User: The target is phosphopantetheine adenylyltransferase: MKTVITYGTFDMFHIGHLKLLERAKELGDRLIVAVSSDELNKVKGKKVIIPYDQRAKIVESIKFVDMVIPEDNWEQKIKDVKDNNVDIFVMGDDWEGKFDFLKEHCEVVYLSRTKNVSTTQFKNSAESIIKLLEQMVKELE

The starting nanobody, numbered sequentially along its chain: DVQLQESGGGLVQAGGSLRLSCAASGSFDKFALTGWWRQAPGKEREFVARIMVGDGIDLADSVKGRFTISIDSAENTLALQMNRLKPEDTAVYYCFADAETAYWGQGTQVTVSS

Model: All structures and binding effects here are predicted from modelled interfaces, not measured.

User: Does changing the binder's aspartate 98 to methionine, in CDR3, improve complementarity with the target? The starting design has no reliable pose, so its contacts are unknown.

Model: Yes, predicted binding improves, and this variant becomes the current lead. Met98 lies against the target's Trp74, whose aromatic ring probably suits a flexible, nonpolar neighbor better than a charged one.

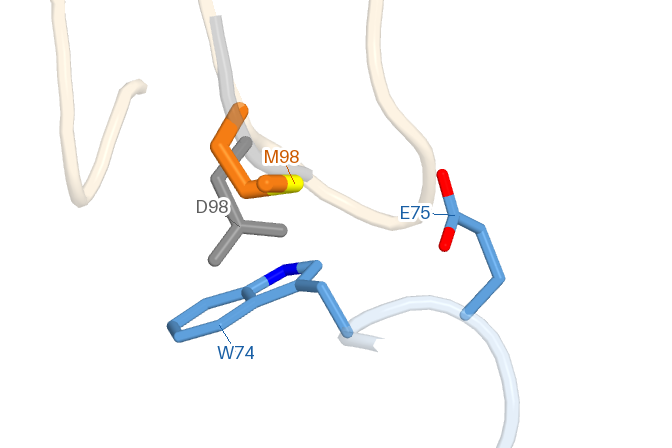
Aspartate 98 to methionine near the target's Trp74 and Glu75, with the old side chain gray, the new one orange and target residues blue. The close-ups each come from a single predicted structure, whose polar contacts are dashed; the description keeps to bonds found in a majority of the models.

User: Assess whether arginine 50 to tyrosine damages binding. This CDR2 arginine hydrogen-bonds to the target's backbone at Lys44 and Gly45.

Model: It does; predicted binding suffers badly. No dependable pose emerges, perhaps because a rigid ring cannot reproduce arginine's reach and hydrogen bonding.

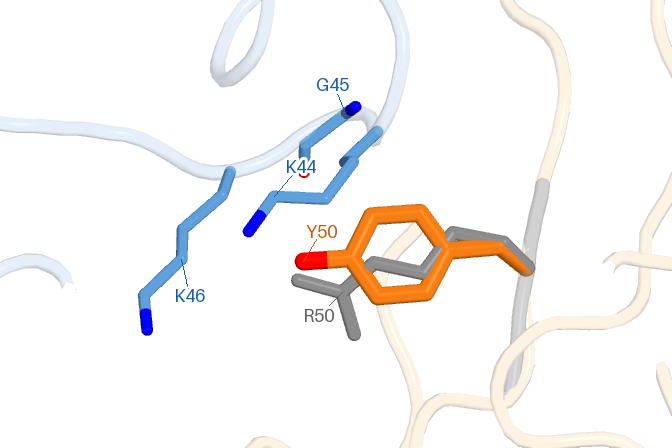
Arginine 50 to tyrosine, overlaid on the earlier pose, near the target's Lys44, Gly45 and Lys46.

User: Does arginine 50 to leucine, replacing the same hydrogen-bonding side chain, retain, exceed or fall short of the current lead's binding?

Model: It is predicted to fall far short, again without a settled pose. Leucine's side chain offers the target's backbone no hydrogen bonds, a likely reason.

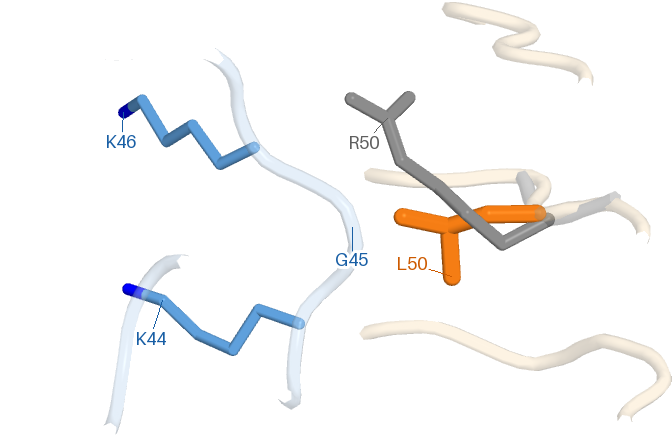
Arginine 50 to leucine, overlaid on the earlier pose, near the target's Lys44, Gly45 and Lys46.

User: In CDR3, Glu100 rests against the target's Phe101. Does glutamate 100 to valine improve the fit?

Model: No, predicted binding is essentially unchanged, so Glu100 stays. Valine also touches Phe101, suggesting the charge is dispensable. Elsewhere, the binder's Met98 gains the target's Lys44, while its Val53 loses the target's Lys98.

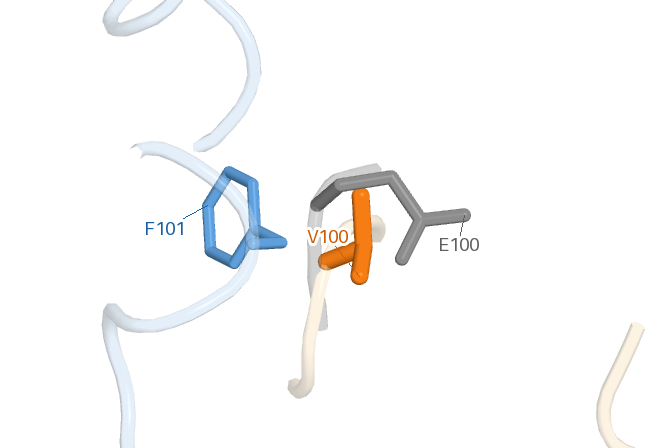
Glutamate 100 to valine beside the target's Phe101.

User: Assess whether alanine 102 to lysine harms binding. This CDR3 alanine hydrogen-bonds through its backbone to the target's Glu75.

Model: It doesn't; predicted binding improves, and the current lead takes on Lys102. Lysine keeps that bond, lies against Glu75 and forms a salt bridge with it, so charge pairing plausibly explains the gain. The binder's Met98 also reaches the target's Lys44.

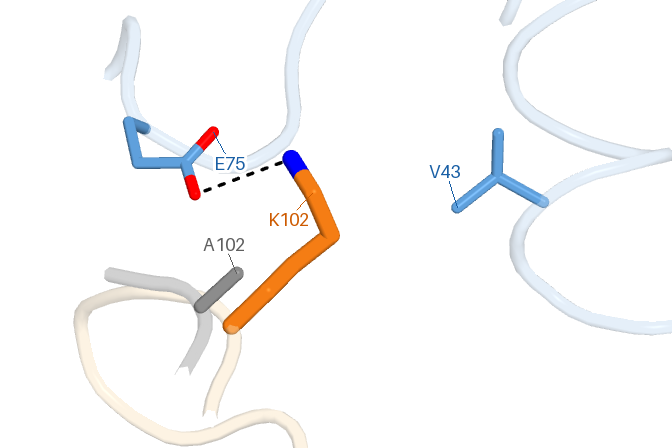
Alanine 102 to lysine near the target's Val43 and Glu75.

User: Val53 in CDR2 contacts the target's Asp94, Trp95 and Lys98. How does valine 53 to glycine compare with the current lead?

Model: It exceeds it in predicted binding and becomes the current lead. Glycine only grazes Asp94 and Trp95, but the binder's Met52 now meets Trp95, and its Lys64 forms a salt bridge with the target's Glu127. Removing bulk may let the loop settle more comfortably.

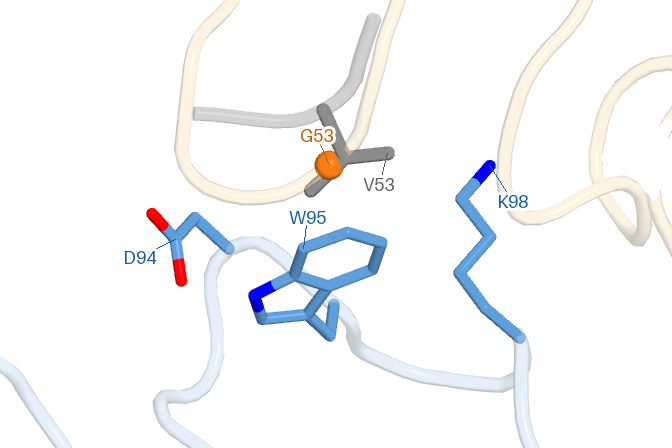
Valine 53 to glycine near the target's Asp94, Trp95 and Lys98.

User: Does glycine 54 to asparagine improve complementarity? The backbone of this CDR2 glycine hydrogen-bonds to the target's Asp94.

Model: No, modelled binding stays about level, and Gly54 remains. Asparagine nestles against Asp94 and hydrogen-bonds to the target's backbone there and at Glu96. However, the binder's Asp55 loses its hydrogen bond to the target's Thr120, possibly offsetting those gains.

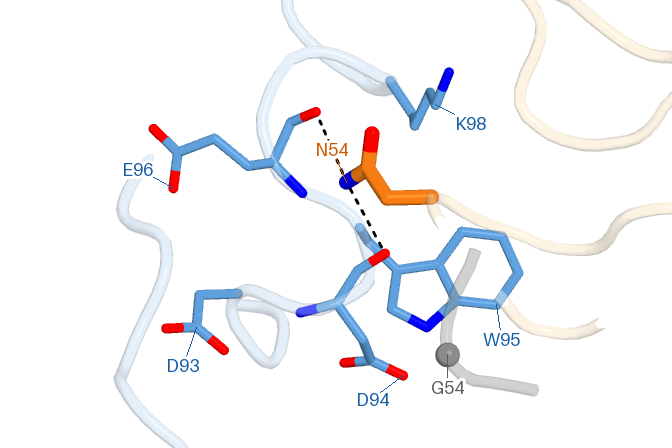
Glycine 54 to asparagine, with the old binder overlaid on the new pose, near the target's Asp94 and Glu96.

User: Leu33 in CDR1 leans on the target's Lys44. Assess whether leucine 33 to valine damages binding.

Model: It does; predicted binding drops sharply. Valine only brushes the target's Lys44 and Trp74. Though still hydrophobic, it seems too short to cover lysine's hydrocarbon stem.

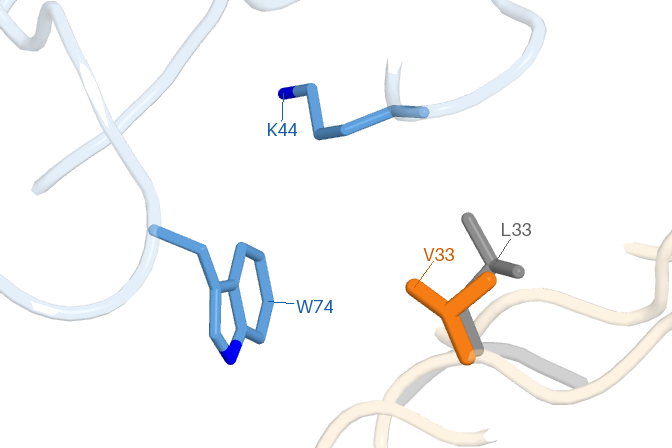
Leucine 33 to valine near the target's Lys44 and Trp74.

User: Ala32 in CDR1 sits against the target's Trp74, Trp95 and Phe99. Does alanine 32 to proline retain, exceed or fall short of the current lead's binding?

Model: It falls short in the prediction. Proline keeps those contacts and adds the target's Lys98, but the binder's Trp37 loses the target's Lys44. A bulkier residue in this aromatic cluster may shift the binder.

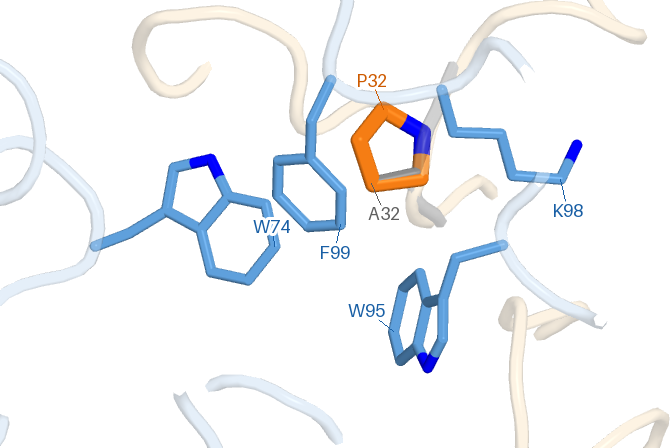
Alanine 32 to proline among the target's Trp74, Trp95, Lys98 and Phe99.

User: Does aspartate 55 to asparagine improve the interface? This CDR2 aspartate touches the target's Lys46 and Thr120, hydrogen-bonding to the latter.

Model: No, predicted binding worsens greatly. Asparagine holds no lasting contact, although the binder's Gly54 gains a backbone-to-backbone bond with the target's Asp94. Since the shape is so similar, the lost negative charge near Lys46 is the likely cause.

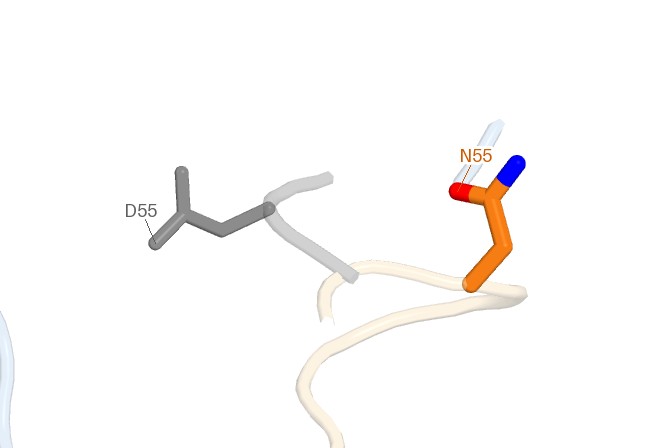
Aspartate 55 to asparagine, with the old binder overlaid on the new pose.

User: Assess whether aspartate 55 to serine, at that same contact with Lys46 and Thr120, damages binding.

Model: It does; expected binding suffers heavily. Serine also fails to stay in contact, and the same Gly54 bond appears. Both neutral replacements can hydrogen-bond, which suggests that polarity alone is insufficient here.

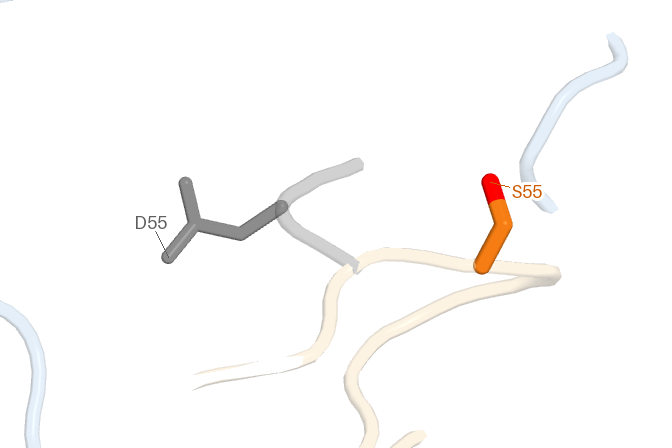
Aspartate 55 to serine, with the old binder overlaid on the new pose.

User: In the current lead, Arg50 hydrogen-bonds to the target's Gly45 backbone. How does arginine 50 to leucine compare in this background?

Model: Its predicted binding falls far short. Leucine scarcely reaches the target's Lys44. The binder's Leu33 gains the target's Trp74, but its Trp37, Met52 and Asp55 lose links to the target's Lys44, Lys46 and Thr120, respectively. Arginine appears to anchor the surrounding contacts.

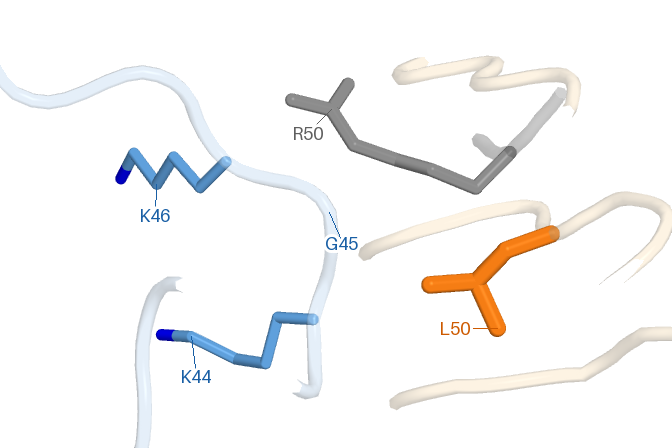
Arginine 50 to leucine near the target's Lys44, Gly45 and Lys46.

User: Does alanine 32 to tyrosine improve complementarity where alanine meets the target's Trp74, Trp95 and Phe99?

Model: No, computed binding is much worse. Tyrosine hydrogen-bonds to the target's Trp74 backbone and touches Trp95, Lys98 and Phe99. New contacts form around the target's Trp74 and Glu75, but the binder's Trp37, Arg50 and Met52 lose contacts along the target's Lys44 to Lys46. As with proline, added bulk probably displaces the binder.

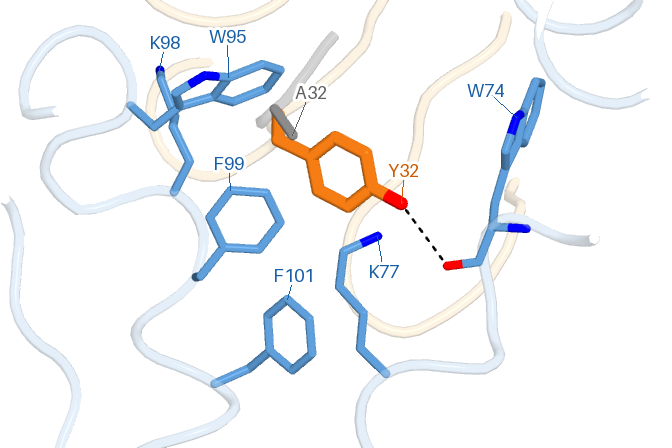
Alanine 32 to tyrosine among the target's Trp74, Trp95, Lys98 and Phe99.

User: Met98 now lies against the target's Lys44 and Trp74. Assess whether methionine 98 to aspartate damages binding.

Model: It does; predicted binding deteriorates steeply, leaving no reliable pose even with Gly53 and Lys102 present. This site apparently needs nonpolar packing more than a negative charge near lysine.

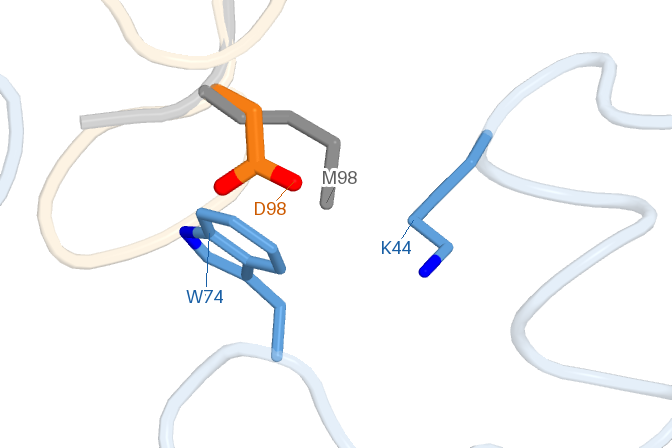
Methionine 98 to aspartate, overlaid on the earlier pose, near the target's Lys44 and Trp74.

User: Thr101 in CDR3 touches and hydrogen-bonds to the target's Glu75. Does threonine 101 to glutamate retain, exceed or fall short of the current lead's binding?

Model: It is predicted to fall far short. Glutamate still touches Glu75 but loses the hydrogen bond, and the like charges probably repel. Despite some new contacts elsewhere, the binder's Met52 loses the target's Lys44, and its Asp55 no longer bonds to the target's Thr120.

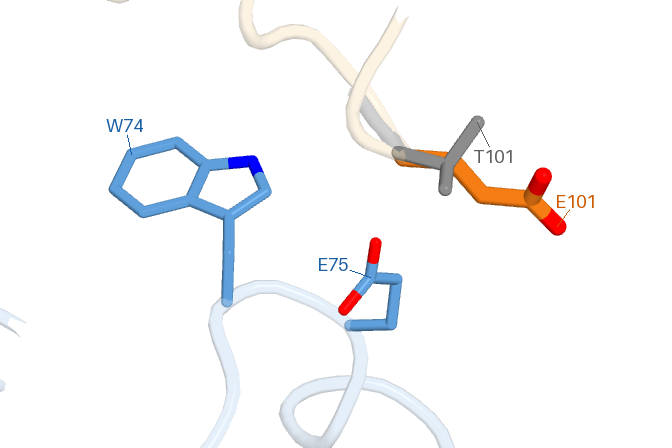
Threonine 101 to glutamate near the target's Trp74 and Glu75.

User: Which design comes out best, and what does this target want from a binder?

Model: The best combines three substitutions: aspartate 98 to methionine, alanine 102 to lysine and valine 53 to glycine. It has a confidently modelled interface and far better predicted binding than the start.

Its sequence is: DVQLQESGGGLVQAGGSLRLSCAASGSFDKFALTGWWRQAPGKEREFVARIMGGDGIDLADSVKGRFTISIDSAENTLALQMNRLKPEDTAVYYCFAMAETKYWGQGTQVTVSS

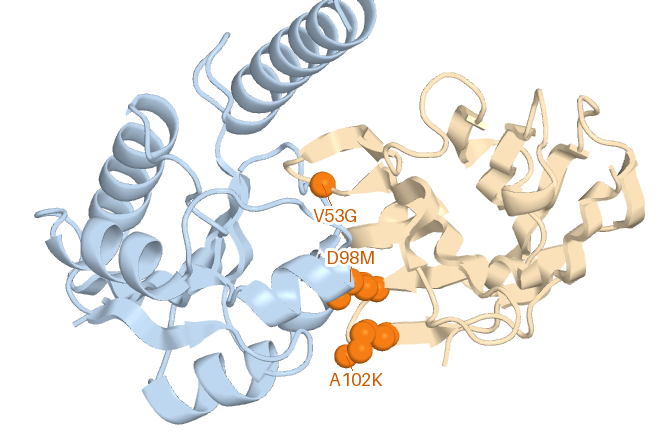
The final complex, with the target pale blue, the binder pale orange and side chains differing from the start as orange spheres.

The predictions favor nonpolar side chains with enough reach, Met98 and Leu33, against the target's Lys44, with Met98 also covering Trp74. They favor small residues near the target's Trp95: alanine at binder position 32 and glycine at 53. Polar partners matter too: the binder's Arg50 for the target's Gly45 backbone, Asp55 for Lys46 and Thr120, and Thr101 and Lys102 for Glu75.

Binder positions 54 and 100 tolerate the substitutions tried, without gain. The predictions argue against bulk at 32, shortening 33, replacing Arg50, neutralizing 55, and negative charge at 98 or 101.